Mutating a nanobody against a PqqD family protein

The target was a PqqD family protein from Thomasclavelia: MKIKPGFIIRKLADNYVVVPVNNQNEFQGMIQLNQTGAFIWQQLEAGKNEDEILSLMLEKYEISLEKAKEDITLFIEKLRKDNLIDE

The starting nanobody, numbered sequentially rather than by an antibody scheme, was: QVQLVESGGGLVQAGGSLRLSCAASGFTISGYNMHWYRQAPGKEREWVAAINGIDGRTHYADSVKGRFTISRDNAKNTVYLQMNSLKPEDTAVYYCNVESGPPDSPSLAYWGQGTQVTVSA

Backbone model:
Amino acid sequence: MKIKPGFIIRKLADNYVVVPVNNQNEFQGMIQLNQTGAFIWQQLEAGKNEDEILSLMLEKYEISLEKAKEDITLFIEKLRKDNLIDE
Amino acid sequence: QVQLVESGGGLVQAGGSLRLSCAASGFTISGYNMHWYRQAPGKEREWVAAINGIDGRTHYADSVKGRFTISRDNAKNTVYLQMNSLKPEDTAVYYCNVESGPPDSPSLAYWGQGTQVTVSA
């Protein structure tokens, strides 16, 4: 699974902004992500699966296994519901 | 695709009224907290109003209490901001925003492109 094409992510201060490029996807407006949301987004752009993302999150953040699994699952499900994921 | 599109802005004299709309597509607004923000030239973005996605309770910045009313229409998937007794200091670009996720979890917010409100003295 992978983020749909047509987005650019940029860091802005302590947050990340995702904007559409060249009308490739008909999205208008912008997406704002916090640090952990952007981390997951960037791994999905790179084609990582959920288990790979989990391993990377546990290395990067001081977070329990249960919390990390739940966070990844819920965030990806939201992206899927909002039609931002290519399966 | 997820979109938020604001409309209803314009030029109005002080004391006048405008009704802003924020039409959502690609997701259902019921269950989400919806917000209006504004940004005047040279200033930081300022929160204006919120409507709770579950119980529909509304909240307002002190600067707009009694003058502005946030509401929603789930059937039209749209949030409104009724602005009465407008003042020149209300001049700004108004943005609607959908908020999801607690701050200690991965979170995502959607923002529209904004609609300009200009209040002349």

All structures and binding outcomes described here were computational predictions, not measurements.

Trial 1. The mutations p.Ser100Val and p.Ser107Arg, both in CDR3, made predicted binding stronger than that of the starting design. Ser100 had only grazed target Lys78, whereas Val100 packed against it. Arg107 kept the backbone hydrogen bonds to target Asn34 and replaced serine's side-chain bond with packing. Binder Tyr110 also reached target Leu84. The added packing may have helped, although neither mutation could be credited separately. This design became the reference, the best so far and the basis for further mutation.

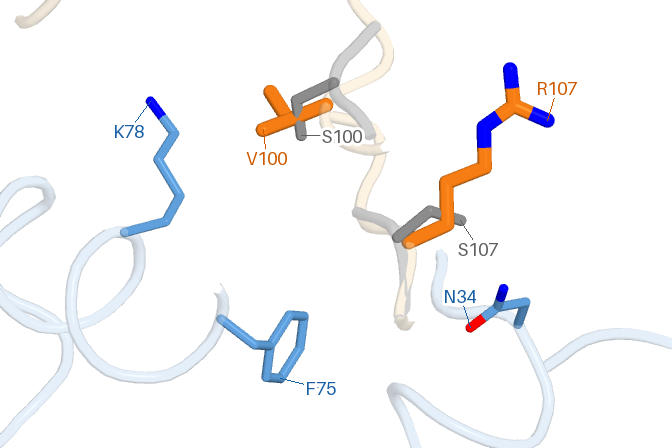
Mutations p.Ser100Val and p.Ser107Arg, with old side chains in gray, new ones in orange, and target Asn34, Phe75 and Lys78 in blue. Dashes in these pictures mark polar contacts in a single prediction; the text goes by what most predictions agree on, which may be fewer bonds.

Trial 2. With p.Tyr110Phe in CDR3, predicted binding was much weaker. Tyr110 had rested against target Phe27, Ile31, Asp82 and Leu84 and formed a hydrogen bond to Asp82. The variant could not be placed reliably on the target. Because phenylalanine lacks only the hydroxyl group, the bond to the carboxylate was probably important. The reference was kept.

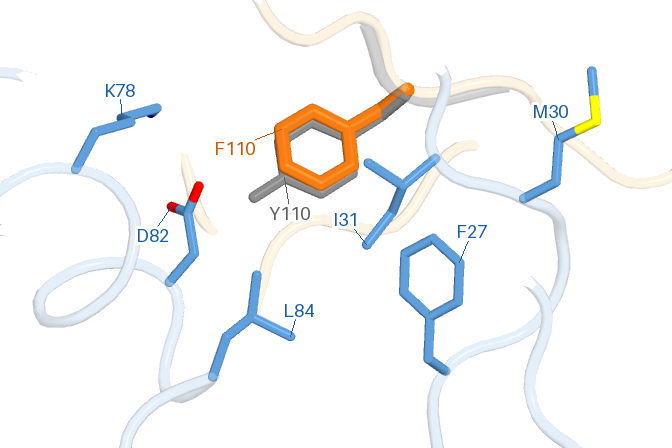
Mutation p.Tyr110Phe among target Phe27, Ile31, Asp82 and Leu84.

Trial 3. The CDR1 mutation p.Tyr32Phe left predicted binding essentially unchanged. Both rings made only glancing contact with target Lys78, so this hydroxyl apparently contributed little. The reference retained Tyr32.

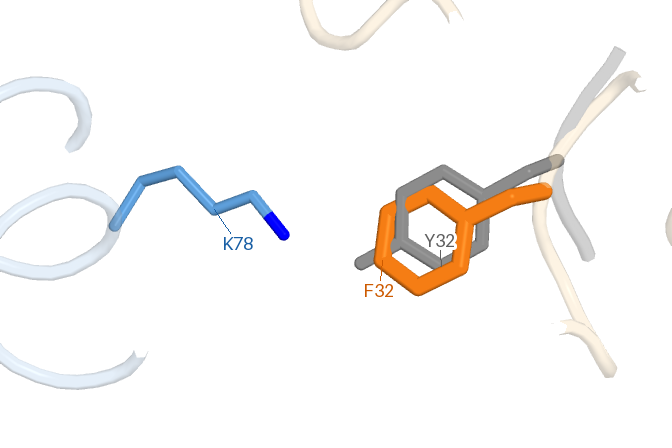
Mutation p.Tyr32Phe beside target Lys78.

Trial 4. After p.Phe27Gln in CDR1, predicted binding was much stronger. The binder's Phe27 had made no consistent contact with the target, but Gln27 formed a hydrogen bond to target Lys78. An amide oxygen is a good acceptor for a lysine amino group, and this pairing plausibly explained the gain, even though binder Tyr110 lost contact with target Leu84. Gln27 was carried into the new reference.

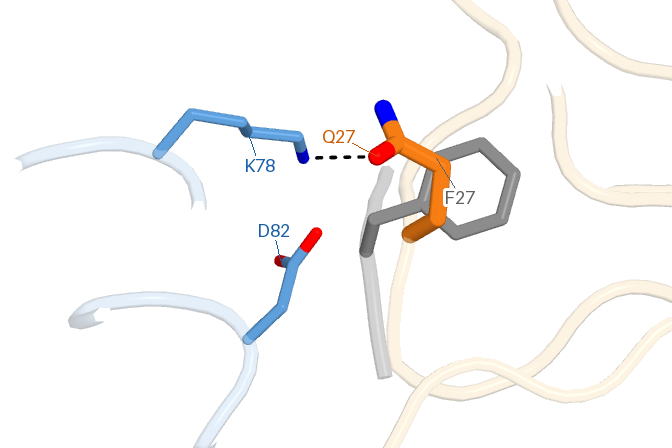
Mutation p.Phe27Gln with target Lys78 and Asp82.

Trial 5. Combining p.Leu108Met, p.Ala109Val and p.Tyr110Phe in CDR3 gave much weaker predicted binding. Leu108 had lain against target Phe75, and Met108 also reached Ile31, Leu33, Lys78 and Leu79. Val109 preserved the backbone pairing with target Gln32. Phe110 touched target Ile31 and Lys78 but lost Phe27 and Asp82, while binder Trp111 stopped packing against Gln32. The missing hydroxyl was a likely contributor, given trial 2, and methionine's wider reach did not rescue the combination. The reference stood.

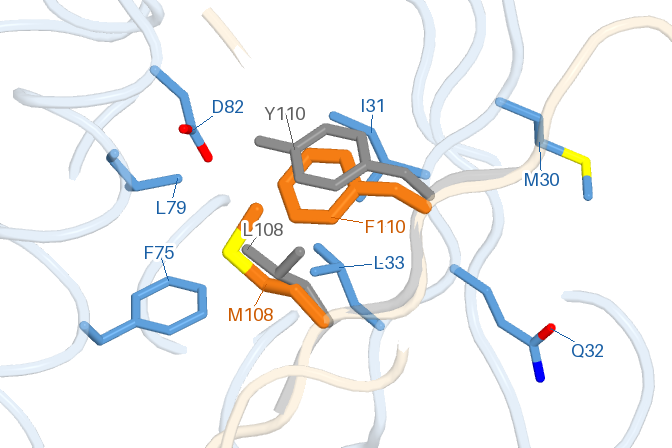
Mutations p.Leu108Met and p.Tyr110Phe with target Ile31, Leu33, Phe75, Leu79 and Asp82.

Trial 6. The CDR3 pair p.Pro106Lys and p.Leu108Tyr made predicted binding far weaker, and was discarded. Pro106 had nestled among target Thr36, Ile40, Asp71 and Phe75, with binder Leu108 also against Phe75. No dependable binding arrangement emerged. A long charged chain and a bulky phenol may have fitted this largely nonpolar patch poorly.

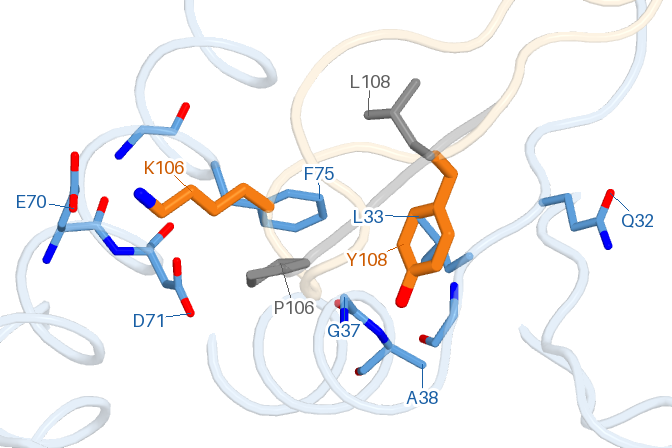
Mutations p.Pro106Lys and p.Leu108Tyr overlaid on the reference pose, near target Leu33, Asp71 and Phe75.

Trial 7. When p.Ser105Ala, p.Arg107Tyr and p.Leu108Phe were introduced into CDR3, predicted binding became much weaker. Alanine could not supply the side-chain hydrogen bonds that Ser105 had made to target Lys67 and Asp71, and the new rings might have crowded target Asn34 and Phe75. The modelled complex was too uncertain to distinguish these possibilities. The reference was unchanged.

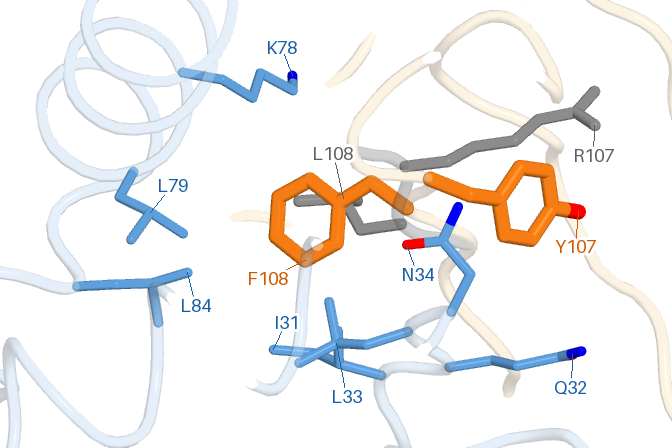
Mutations p.Arg107Tyr and p.Leu108Phe with target Ile31, Leu33, Asn34 and Lys78.

Trial 8. The mutation p.Val100Arg, together with the reversion p.Arg107Ser, left predicted binding much weaker. Ser107 recovered its original hydrogen bonding to target Asn34, but Arg100 lost valine's packing against target Lys78. Among other rearrangements, binder Gln27 lost its bond to that lysine. Placing a positive charge near Lys78 may have disturbed the site, although the reversion could also have contributed. Neither mutation was kept.

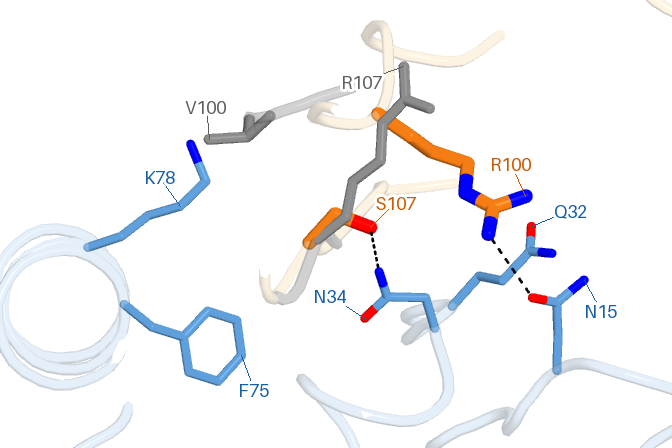
Mutations p.Val100Arg and p.Arg107Ser with target Asn34, Phe75 and Lys78.

Trial 9. A variant carrying p.Gln27Met in CDR1 and p.Pro103His and p.Leu108Arg in CDR3 showed far weaker predicted binding. Its position on the target was unresolved. Methionine lacked the amide that had bonded to target Lys78, and arginine brought a charge to the spot where leucine had met target Phe75. Either could have been costly, while Pro103 had only brushed target Asn34. The reference remained in place.

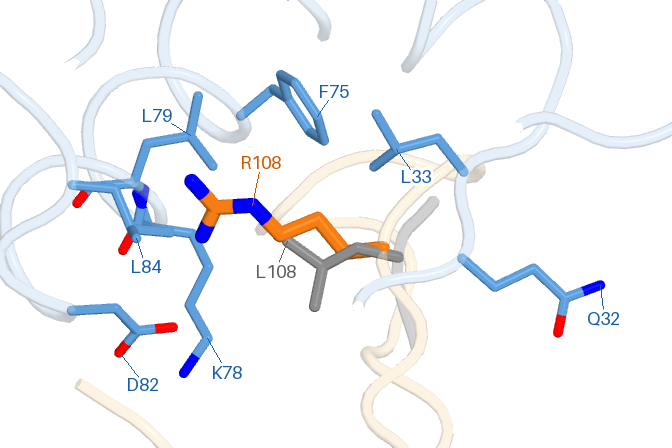
Mutation p.Leu108Arg overlaid on the reference pose, among target Leu33, Phe75, Lys78 and Leu79.

Trial 10. With p.Pro106Ser, p.Arg107Gly and p.Tyr110Phe, predicted binding was much weaker, and the variant was set aside. No trustworthy complex was obtained. The mutations removed the proline ring beside target Ile40 and Phe75, the side chain lying against target Asn34, and the hydroxyl bonded to target Asp82. The last loss had been damaging alone, and serine and glycine may also have loosened the loop.

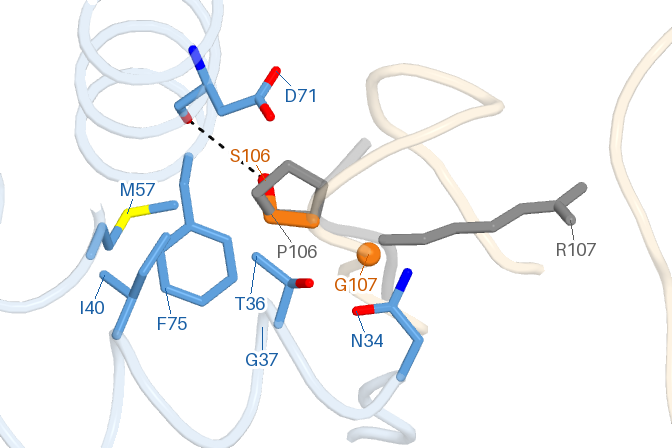
Mutations p.Pro106Ser and p.Arg107Gly with target Asn34, Thr36, Ile40 and Phe75.

Trial 11. On its own, p.Pro106Val made predicted binding much weaker. Valine maintained contact with target Thr36 and Phe75 but not with Ile40 or Asp71. Binder Asp104 and Ser105 lost hydrogen bonds to target Lys67, although binder Pro102 gained packing against target Leu74 and Phe75, as did binder Leu108 against Leu33. In this sequence context, valine seemed to resettle the loop at the expense of its hold near Lys67 and Asp71. The reference did not change.

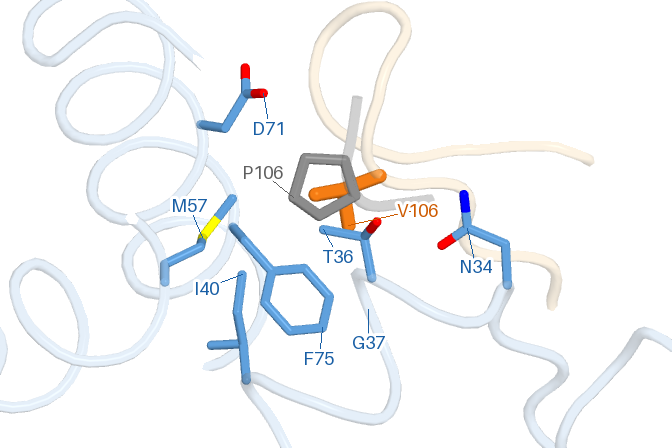
Mutation p.Pro106Val among target Thr36, Ile40, Asp71 and Phe75.

Trial 12. Together, p.Pro103Thr, p.Ser105Arg and p.Tyr110Trp produced far weaker predicted binding and were not retained. The variant had no well-defined placement. Pro103 had offered little direct contact, but Ser105 had bonded to target Lys67 and Asp71, and Tyr110 to target Asp82. Their larger replacements probably could not reproduce that geometry.

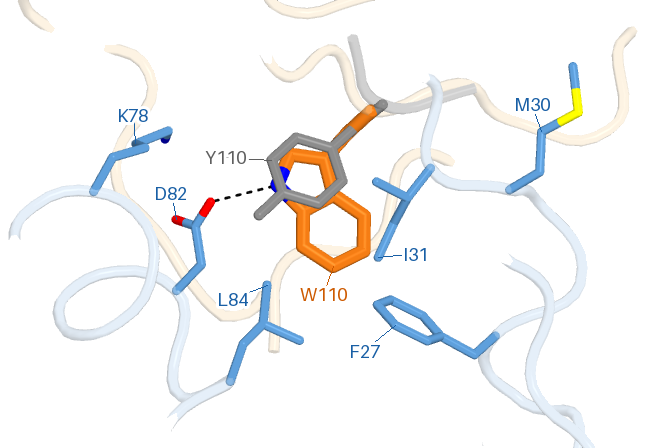
Mutation p.Tyr110Trp with target Phe27, Ile31 and Asp82.

Trial 13. The CDR3 mutation p.Asp104Val resulted in much weaker predicted binding. Asp104 had formed a salt bridge and a backbone hydrogen bond with target Lys67, which Val104 scarcely reached. Binder Gln3 also lost a bond to target Gln28, while binder Leu108 gained contact with Leu33. Removing the negative charge opposite the lysine was the simplest explanation. The reference kept Asp104.

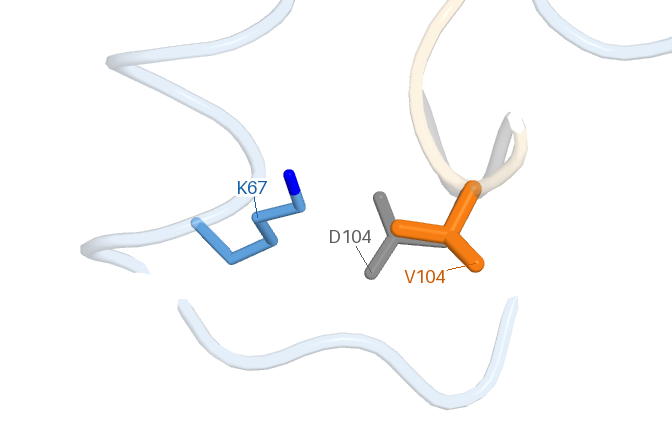
Mutation p.Asp104Val beside target Lys67.

Trial 14. Following p.Ala109Pro, predicted binding was far weaker. Ala109 had paired backbone to backbone with Gln32 in a target strand. Proline has no amide hydrogen and restricts backbone angles, so it probably disrupted this pairing, though the variant gave no reliable structure to confirm it. Alanine stayed.

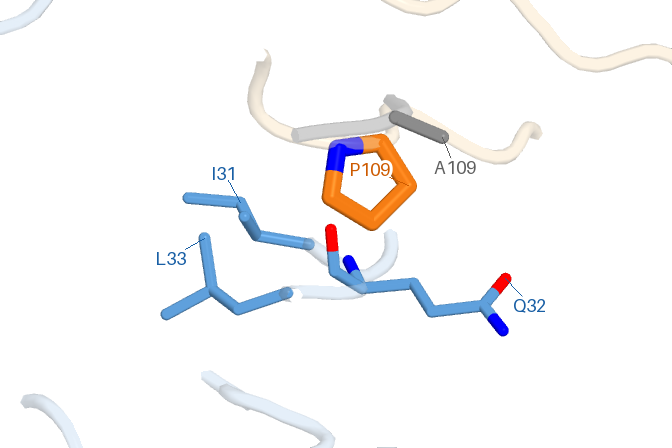
Mutation p.Ala109Pro overlaid on the reference pose, alongside target Ile31, Gln32 and Leu33.

Trial 15. Combining p.Ile54Val in CDR2 with p.Pro103Asn and p.Pro106Val in CDR3 gave stronger predicted binding. Position 54 made no lasting target contact before or after. Unlike the lightly engaged proline, Asn103 formed a hydrogen bond to target Asp71 and lay against Leu74. Val106 met target Thr36, Asp71 and Phe75, and binder Pro102 gained packing against Leu74 and Phe75, although binder Asp104 lost its backbone bond to Lys67. Since p.Pro106Val alone had been harmful, its effect appeared to depend on context. Asn103 may have secured the rearranged loop, but it was not tested separately. All three mutations entered the reference.

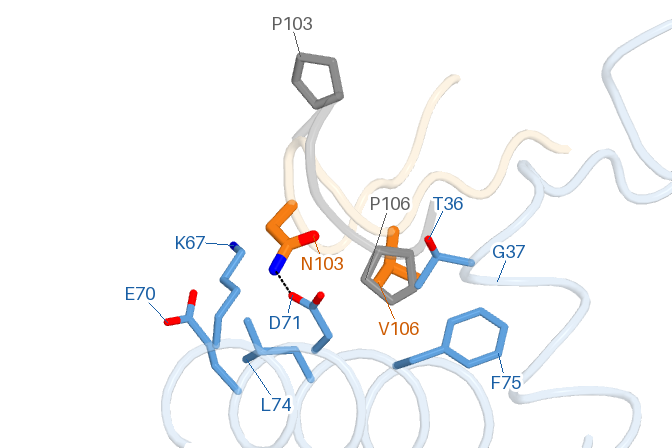
Mutations p.Pro103Asn and p.Pro106Val with target Thr36, Asp71, Leu74 and Phe75.

Trial 16. The pair p.Ser105Glu and p.Ala109Phe made predicted binding much weaker. Serine's hydrogen bonds to target Lys67 and Asp71 gave way to a carboxylate close to Asp71, a probable source of repulsion. The binder shifted along the target strand: the backbone of Phe109 paired with Met30 instead of Gln32, which now paired with binder Arg107. Binder Gln27 also lost its bond to target Lys78. Either mutation could have driven the shift, and neither was adopted.

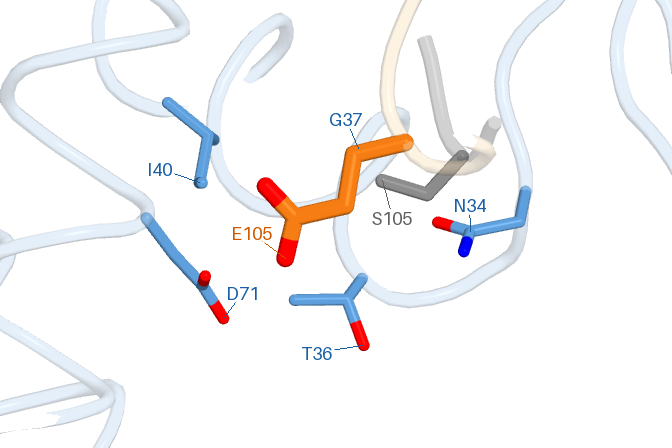
Mutation p.Ser105Glu near target Asn34, Thr36 and Asp71, with the reference binder overlaid on the variant's pose.

Trial 17. With p.Val100Ala, p.Ala109Thr and p.Tyr110Arg, predicted binding became far weaker. The nanobody docked differently, with Ala100 meeting target Gln32 rather than Lys78 and the backbone of Thr109 pairing with target Met30. Arg110 touched target Phe27 and formed a salt bridge with Asp82, but lacked tyrosine's contact with Ile31. A complementary charge apparently could not make up for the lost arrangement. The reference was retained.

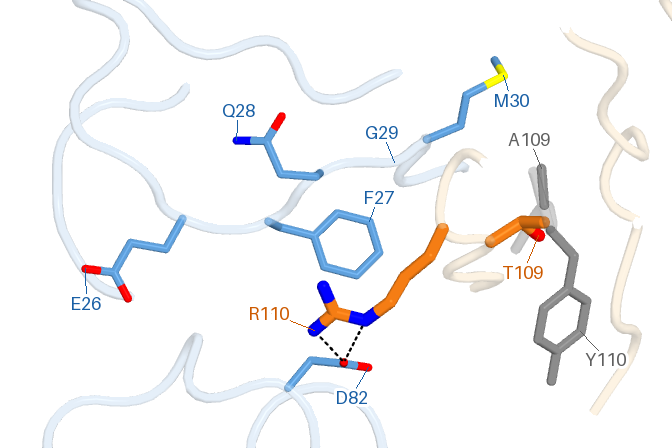
Mutations p.Ala109Thr and p.Tyr110Arg near target Phe27, Met30 and Asp82, with the reference binder overlaid on the variant's pose.

Trial 18. Introducing p.Asn103Tyr, p.Ser105Thr and p.Leu108Thr led to much weaker predicted binding, so the reference stood. Asn103 and Ser105 had both bonded to target Asp71, while Leu108 had filled the space by target Ile31, Leu33 and Phe75. Extra bulk near Asp71 and a smaller, polar residue at 108 may have spoiled the fit, but the new contacts could not be established.

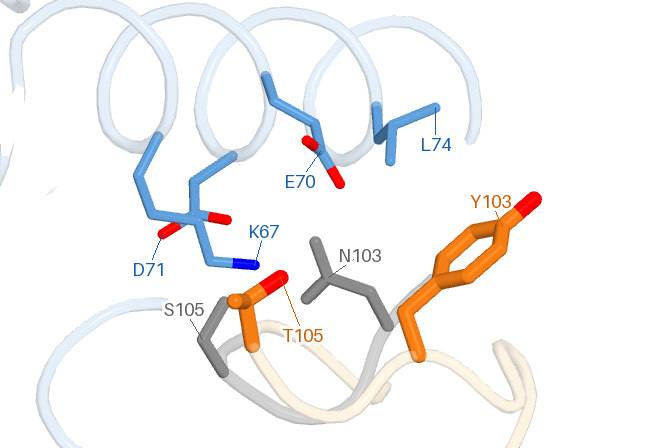
Mutations p.Asn103Tyr and p.Ser105Thr overlaid on the reference pose, near target Lys67, Asp71 and Leu74.

The best design overall came from trial 15 and carried p.Phe27Gln, p.Ile54Val, p.Ser100Val, p.Pro103Asn, p.Pro106Val and p.Ser107Arg. Its predicted binding was much stronger than that of the starting nanobody, and its interface was modelled with confidence. Its sequence was: QVQLVESGGGLVQAGGSLRLSCAASGQTISGYNMHWYRQAPGKEREWVAAINGVDGRTHYADSVKGRFTISRDNAKNTVYLQMNSLKPEDTAVYYCNVEVGPNDSVRLAYWGQGTQVTVSA

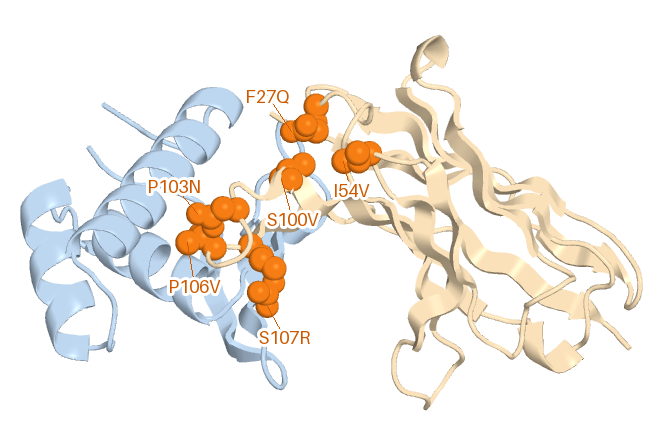
The whole final complex, with the target in pale blue, the binder in pale orange, and side chains that differ from the start as orange spheres.

Against this target, the predictions favored a binder whose residues 107 to 111 ran alongside target Met30 to Asn34, held by backbone hydrogen bonds from Arg107, Ala109 and framework Trp111. Within that stretch they favored an aliphatic Leu108 against target Ile31, Leu33 and Phe75, and a Tyr110 offering both a ring for packing and a hydroxyl for target Asp82.

Along the target's helical surface, the preferred binder residues were an amide at 27 and a small nonpolar side chain at 100 for Lys78, an acid at 104 near Lys67, and compact hydrogen-bonding residues at 103 and 105 for Asp71. Position 106 suited proline, or valine when accompanied by Asn103 and Val54. Single mutations supported the preferences at 27, 104 and 110, whereas those at 100, 103, 105, 107 and 108 rested on combinations and were less certain.

The predictions disfavored removing the Tyr110 hydroxyl, replacing Asp104 with valine, placing proline at 109, and introducing Val106 alone. More tentatively, they argued against like charges beside target Lys78 or Asp71, added bulk at binder position 105, and polar, charged or aromatic side chains at 108.